# Designing a nanobody against a YHS domain-containing protein

The target, a YHS domain-containing protein from Alphaproteobacteria: MNKATLAAAMLIGFASMGTAVPAVAAPVWAGLLGTEAAVGGYDSVSYFTGKPVVGDDRFTAQYKGASFKFANAANLAAFKADPDRYAPQYGGHCAWAAANNYRFAGDPKVWKIVDGKLYLNYNRDVQVKWERDIPGLVKKGDINWTTLGR

The starting nanobody, numbered sequentially rather than by an antibody scheme: QVQLVESGGGLVQAGGSLRLSCAASGNISRFRDYGWYRQTPGSQRELVATIFLAGSSNAGNTNYVDSVKGRFTISGDNAKNTVYLQMSSLKPEDTAVYYCNLDQFNPADGSTNSYWGQGTQVTVSS

The predicted pose of the binder on its target:
């Protein structure tokens, strides 16, 4: 699927619209075409206070090819100072899927902080599967992401 | 629509073995998480083992509850759309109705569709 998307993009250039190809593979999930805000537009710093909120277009930063939005200037500054700390693991892709060596989108409303790190999952049902063995699945996901994350 | 049909249950002496089968038919999607669950009267269904299968590969991540590790093995045969639970060193406490579950995922829309079989009885006599 990714090969067909890349091939179509290279043959037609940036004007290739309307091809029925899957999402562009990218280290940070930014929507099907890679053009949307990271984390579904949620402020990735706000998760660490336990109350995730939608970011504001006035406070943005680029990180790993995606646009991150923040609710205020303070969160933007915190992210810029240490983006690896506040960015979601696996680029905001589903943690359970990463453990199974696949890329699924993560849902910004389905999240958990584990050992100071932000994880997203595909939906609530998948979150339950992941929570059955977080240490084991994080270990597998971290190994798999060395390849998937490229 | 997907149907799951379990088979292979029965009566067996403690220490014995059984192999349960779960045959899936209908619209089988690429991303599938199969599970075996079991239930005794008066209790909730408990997870026994899972296997995640994608595409045509029979290899996938497995998980087991502690009480069955080393005795039970879950495996898949994608050519037959079938998963198995090989049960060895059976104990009276393994007596239950065993259910096959399938969760299928559509990454394009974020959905999960869940299906259950009718169950197959396993009885382990002492």
């Amino acid at each position: 699927m990714n090969k067909a998307t890349l091939a179509a993009a290279m043959l037609i250039g940036f004007a290739s619209m309307g091809t029925a190809v899957p999402a562009v593979a990218a280290p940070v999930w930014a929507g099907l075409l890679g053009t949307e805000a990271a984390v579904g537009g949620y402020d990735s710093v706000s998760y660490f206070t336990g109350k995730p909120v939608v970011g504001d277009d006035r406070f943005t930063a680029q990180y790993k090819g995606a646009s991150f939005k923040f609710a205020n200037a303070a969160n933007l500054a915190a992210f810029k100072a240490d983006p690896d700390r506040y960015a979601p693991q696996y680029g905001g892709h589903c943690a359970w899927a990463a453990a199974n060596n696949y890329r699924f989108a993560g849902d910004p409303k389905v999240w958990k902080i584990v050992d100071g790190k932000l994880y997203l999952n595909y939906n609530r049902d998948v979150q339950v599967k992941w929570e059955r063995d977080i240490p084991g699945l994080v270990k597998k996901g971290d190994i798999n992401w060395t390849t998937l994350g490229r | 629509q997907v149907q799951l049909v379990e088979s292979g249950g029965g009566l067996v002496q403690a220490g014995g073995s059984l192999r349960l089968s779960c045959a899936a038919s209908g619209n089988i999607s690429r991303f599938r998480d199969y599970g075996w669950y079991r239930q005794t009267p008066g209790s909730q269904r408990e997870l026994v083992a899972t296997i995640f299968l994608a595409g045509s590969s029979n290899a996938g991540n497995t998980n087991y509850v502690d009480s069955v590790k080393g005795r039970f093995t879950i495996s898949g045969d994608n050519a037959k759309n079938t998963v198995y639970l090989q049960m060895s060193s059976l104990k009276p406490e393994d007596t239950a109705v065993y259910y096959c579950n399938l969760d299928q995922f559509n990454p394009a829309d974020g959905s999960t569709n869940s299906y259950w079989g009718q169950g197959t009885q396993v009885t382990v006599s002492s």

All structures and binding effects here are model predictions, and experiments might show otherwise.

## CDR3 beside target F104 and Y122

What does P107W do in the binder's CDR3? The design ranks lower than the start. Proline rests against target F104; tryptophan keeps that contact and adds packing and a backbone hydrogen bond with target Y122. Binder T112 also meets target D125, but binder S111 loses its backbone bond to Y122. Proline's rigidity may matter more than the added surface.

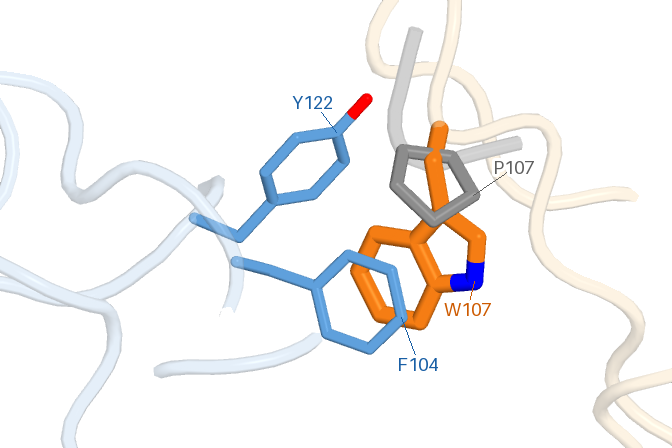
P107W beside target F104 and Y122, with the old side chain gray, the new one orange and target residues blue. Dashes in these pictures mark polar contacts in a single prediction; the text goes by what most predictions agree on, which may be fewer bonds.

How does F105W fare in the same loop? It is predicted to bind far more weakly, and no reliable complex emerges. The phenylalanine nestles among target W96, F104, Y122, V126 and K129, a site that may be too snug for a larger ring.

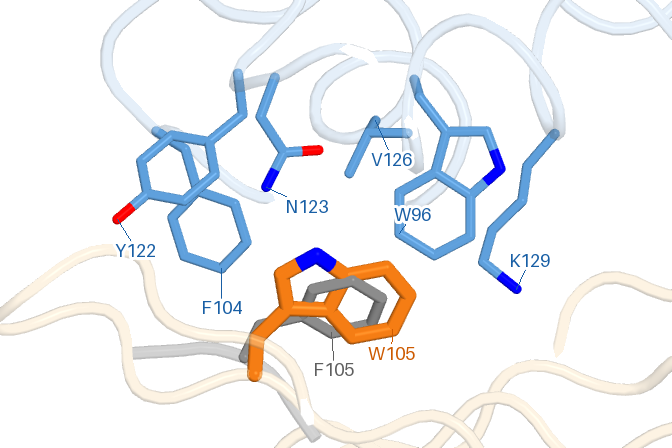
F105W among target W96, F104, Y122, N123, V126 and K129.

## The target's aromatic patch and its surroundings

What comes of F31Y+F52W+T112P? The design ranks far lower, its placement uncertain. In the starting binder, F31 of CDR1 lies against target Y102 and F104, F52 of CDR2 covers target W96, N100 and Y102, and T112 of CDR3 hydrogen-bonds to target N123. Crowding or the loss of threonine's hydroxyl could be responsible, but the swaps cannot be separated.

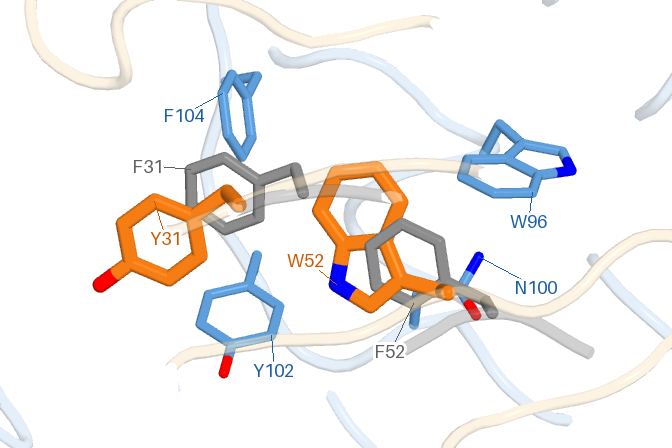
F31Y and F52W with target W96, N100, Y102 and F104.

And R30Q+F52W+G110P? Predicted binding is much weaker, with no dependable binding position. Binder R30 only grazes target Y102, while binder G110 hydrogen-bonds through its backbone to target N123. Proline could distort that backbone, though the bulkier F52W is also a suspect.

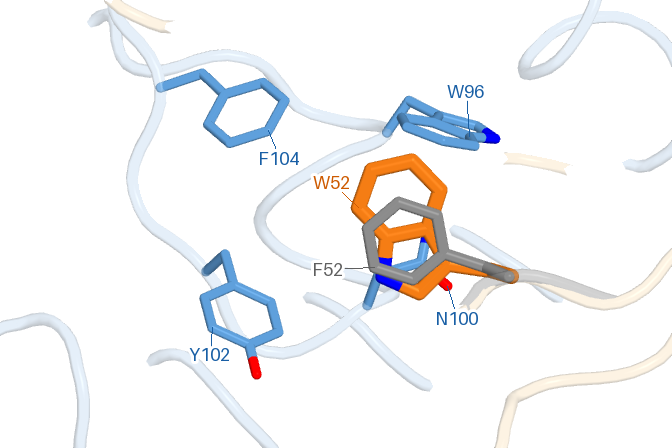
F52W, laid onto the earlier design's pose, with target W96, N100, Y102 and F104.

Where does R30K+F31G+A54K rank? It falls far below the start and cannot be docked reliably. The swaps remove the binder's ring against target Y102 and F104 and put a long, charged chain where CDR2's alanine touches Y102. Either could disrupt this aromatic patch.

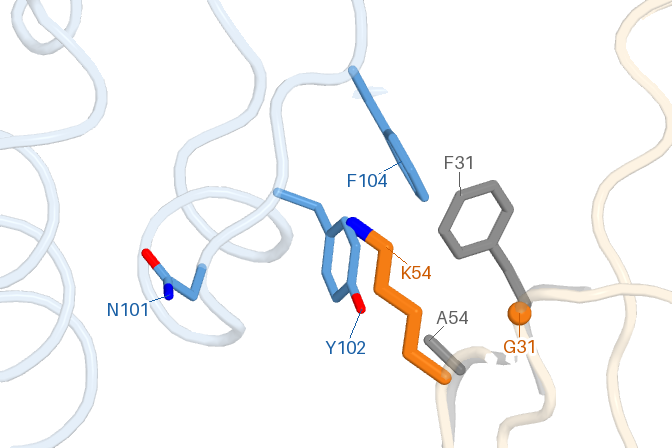
F31G and A54K, laid onto the earlier design's pose, with target N101, Y102 and F104.

## Along CDR3

What happens with F105Q+G110F+S111T? The design is predicted to bind much more weakly, without a trustworthy structure. Polar glutamine replaces the ring in a largely hydrophobic site, and side chains grow where the binder's backbone bonds to target N123 and Y122. No single swap can be blamed.

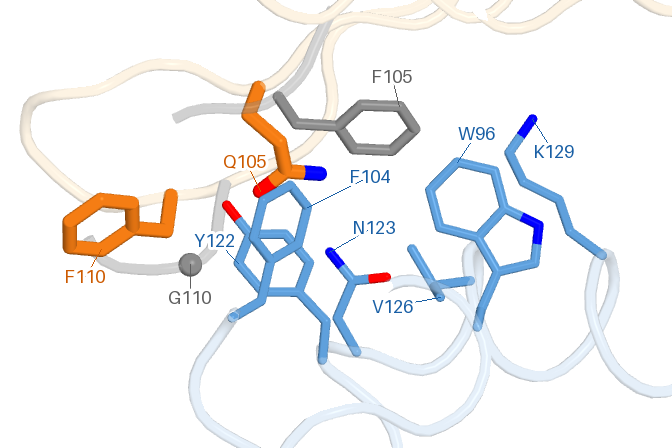
F105Q and G110F, laid onto the earlier design's pose, with target W96, F104, Y122, N123, V126 and K129.

What does T112I do alone? It ranks far lower, and the complex becomes uncertain. Isoleucine lacks the hydroxyl that lets threonine bond to target N123, a link that may matter in this version of the loop.

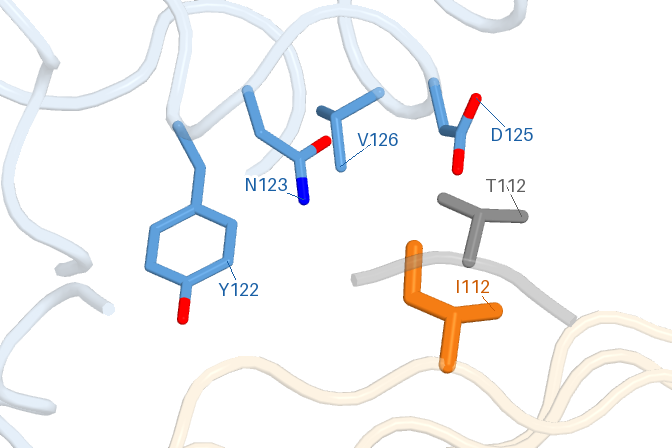
T112I near target Y122, N123, D125 and V126.

## CDR2 against target Y102

How does the binder respond to F52L? Its predicted binding weakens sharply, leaving no credible placement. Leucine is hydrophobic too, so the contact with target W96, N100 and Y102 probably depends on phenylalanine's flat shape.

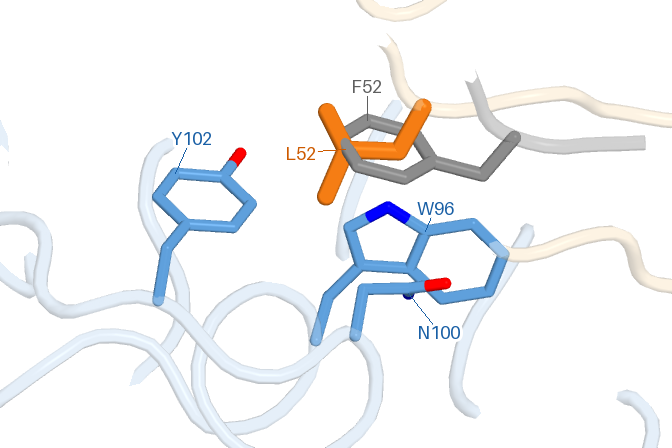
F52L with target W96, N100 and Y102.

What about A54P, just along the loop? The design ranks lower. Alanine touches target Y102, whereas proline makes no lasting contact, and binder framework residue N61 loses its hydrogen bond to the backbone of target A99. Proline may be reshaping CDR2.

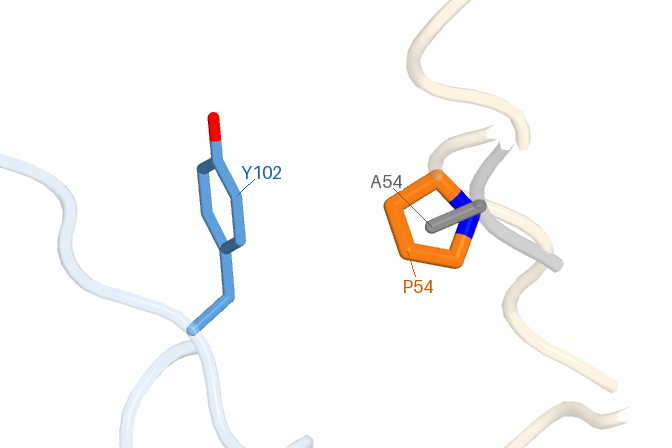
A54P beside target Y102.

## Around target D107, D125 and K129

What is the effect of D33E+G110R+T112I? The design ranks higher and becomes the best design so far. In CDR1, E33 keeps the aspartate's contact with target W96 and salt bridge to target K129. Binder R110 retains the backbone bond to target N123, lies against target D107 and Y122, and adds a salt bridge to D107 and a hydrogen bond to Y122's backbone.

Binder I112 gives up the bond to N123 and only brushes the target, while binder D103 and F105 stop packing against K129. Since T112I alone ranks far lower, its companions apparently compensate. Arginine's new contacts are a plausible reason, but G110R is never tested alone.

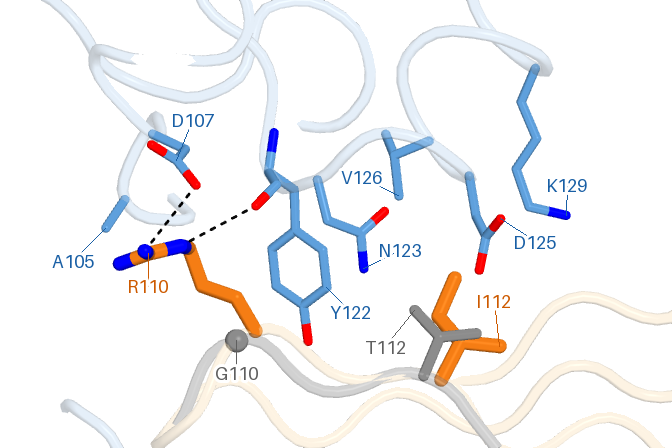
G110R and T112I with target A105, D107, Y122, N123, D125, V126 and K129.

With those swaps in place, what does I112K do? It is predicted to bind more tightly and is carried forward. Where isoleucine skims the surface, lysine lies against target D125 and forms a salt bridge, suggesting that complementary charge helps. The binder also shifts: its P107 gains a backbone-to-backbone hydrogen bond with target A105, and its R110 side chain loses the bond to target Y122's backbone.

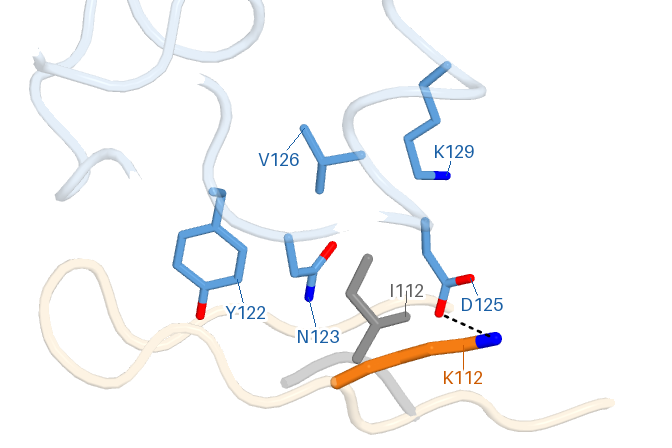
I112K with target Y122, N123, D125, V126 and K129.

## CDR2 and the flanks of CDR3

How does F52M compare with the best design so far? It ranks far lower, with no reliable placement. Like leucine, flexible methionine probably cannot reproduce the ring's fit against target W96, N100 and Y102.

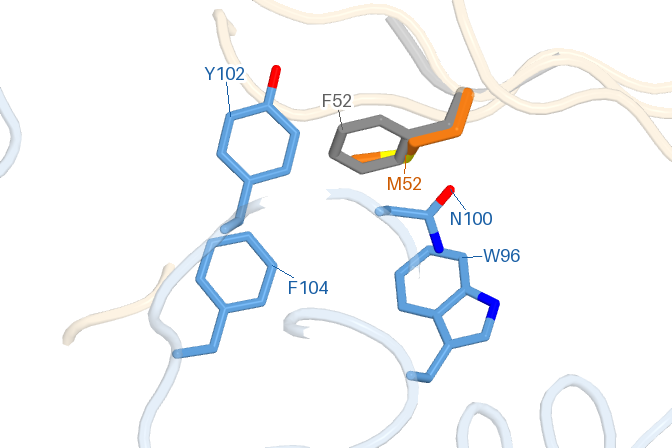
F52M with target W96, N100, Y102 and F104.

What follows from N113K in CDR3? Predicted binding is far weaker and the complex is uncertain. The asparagine has no persistent contact with the target, so the contacts do not explain this result.

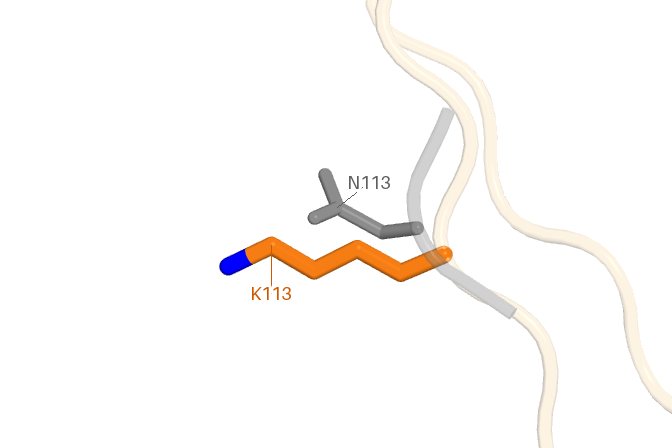
N113K, with no target residue close enough to be drawn.

Where does R30L+F52N+R110H land? It ranks far lower and has no dependable structure. Binder R30 makes no steady contact, but the other swaps remove the CDR2 ring and the arginine paired with target D107. Histidine is shorter and mostly uncharged, so it would likely replace that bridge poorly, though either loss could account for the drop.

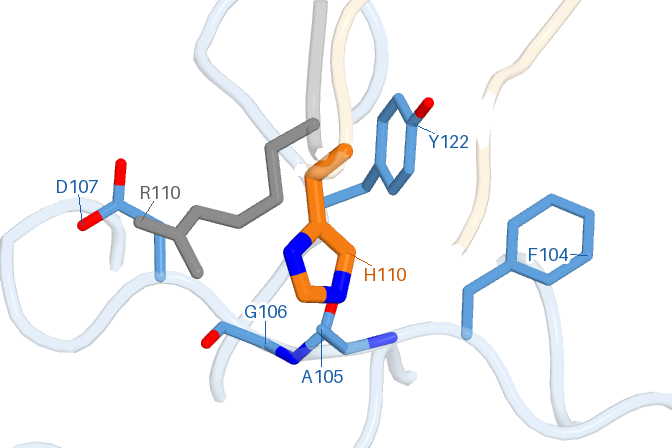
R110H, laid onto the earlier design's pose, with target F104, A105, G106, D107 and Y122.

What does A108W do in CDR3? The design is predicted to bind more tightly, and the swap is kept. Alanine scarcely reaches target W29, L32 and A105, whereas tryptophan settles against A23, W29 and L32. Its broad ring probably buries hydrophobic loop surface that alanine leaves open.

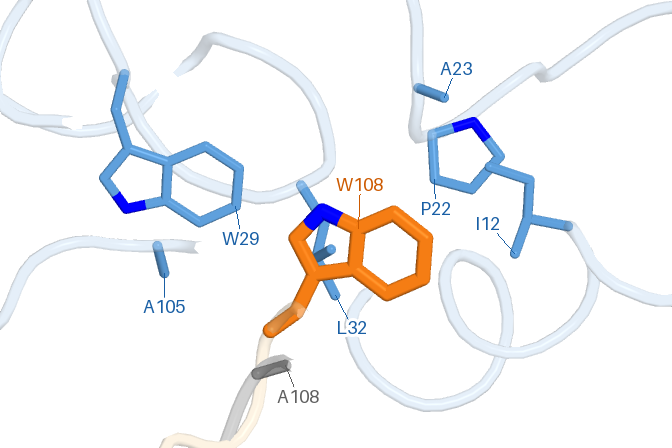
A108W with target I12, P22, A23, W29, L32 and A105.

## What this target wants from a binder

The best design overall carries D33E+A108W+G110R+T112K and ranks far higher than the start, with a confidently predicted interface.

Its sequence: QVQLVESGGGLVQAGGSLRLSCAASGNISRFREYGWYRQTPGSQRELVATIFLAGSSNAGNTNYVDSVKGRFTISGDNAKNTVYLQMSSLKPEDTAVYYCNLDQFNPWDRSKNSYWGQGTQVTVSS

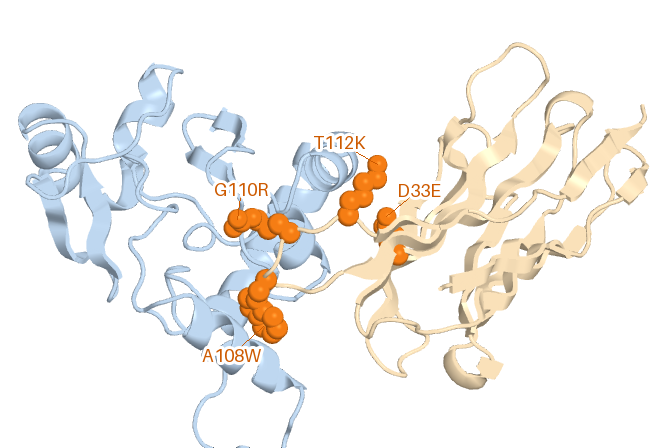
The final complex, with the target pale blue, the binder pale orange and side chains that differ from the start as orange spheres.

The predictions favor phenylalanine at binder positions 52 and 105, against the target surface formed by W96, Y102, F104 and Y122. Binder F31, A54 and P107 complete that packing, and a large aromatic at 108 extends it to target A23, W29 and L32.

Around this core, they favor complementary charges: binder K112 facing target D125, R110 facing D107, and the acidic E33 and D103 facing K129. Support for R110 and E33 comes only from a combined design. The modelled interface also relies on CDR3 backbone bonds to target Y122 and N123, and on framework contacts from binder Y37 and L47 to target R132 and from binder N61 to target A99, N100 and K140.

The predictions argue against leucine or methionine at binder position 52, tryptophan at 105 or 107, proline at 54, lysine at 113, and isoleucine at 112 as a lone swap. Extra bulk appears useful where hydrophobic surface lies unoccupied, and risky where a ring already fits.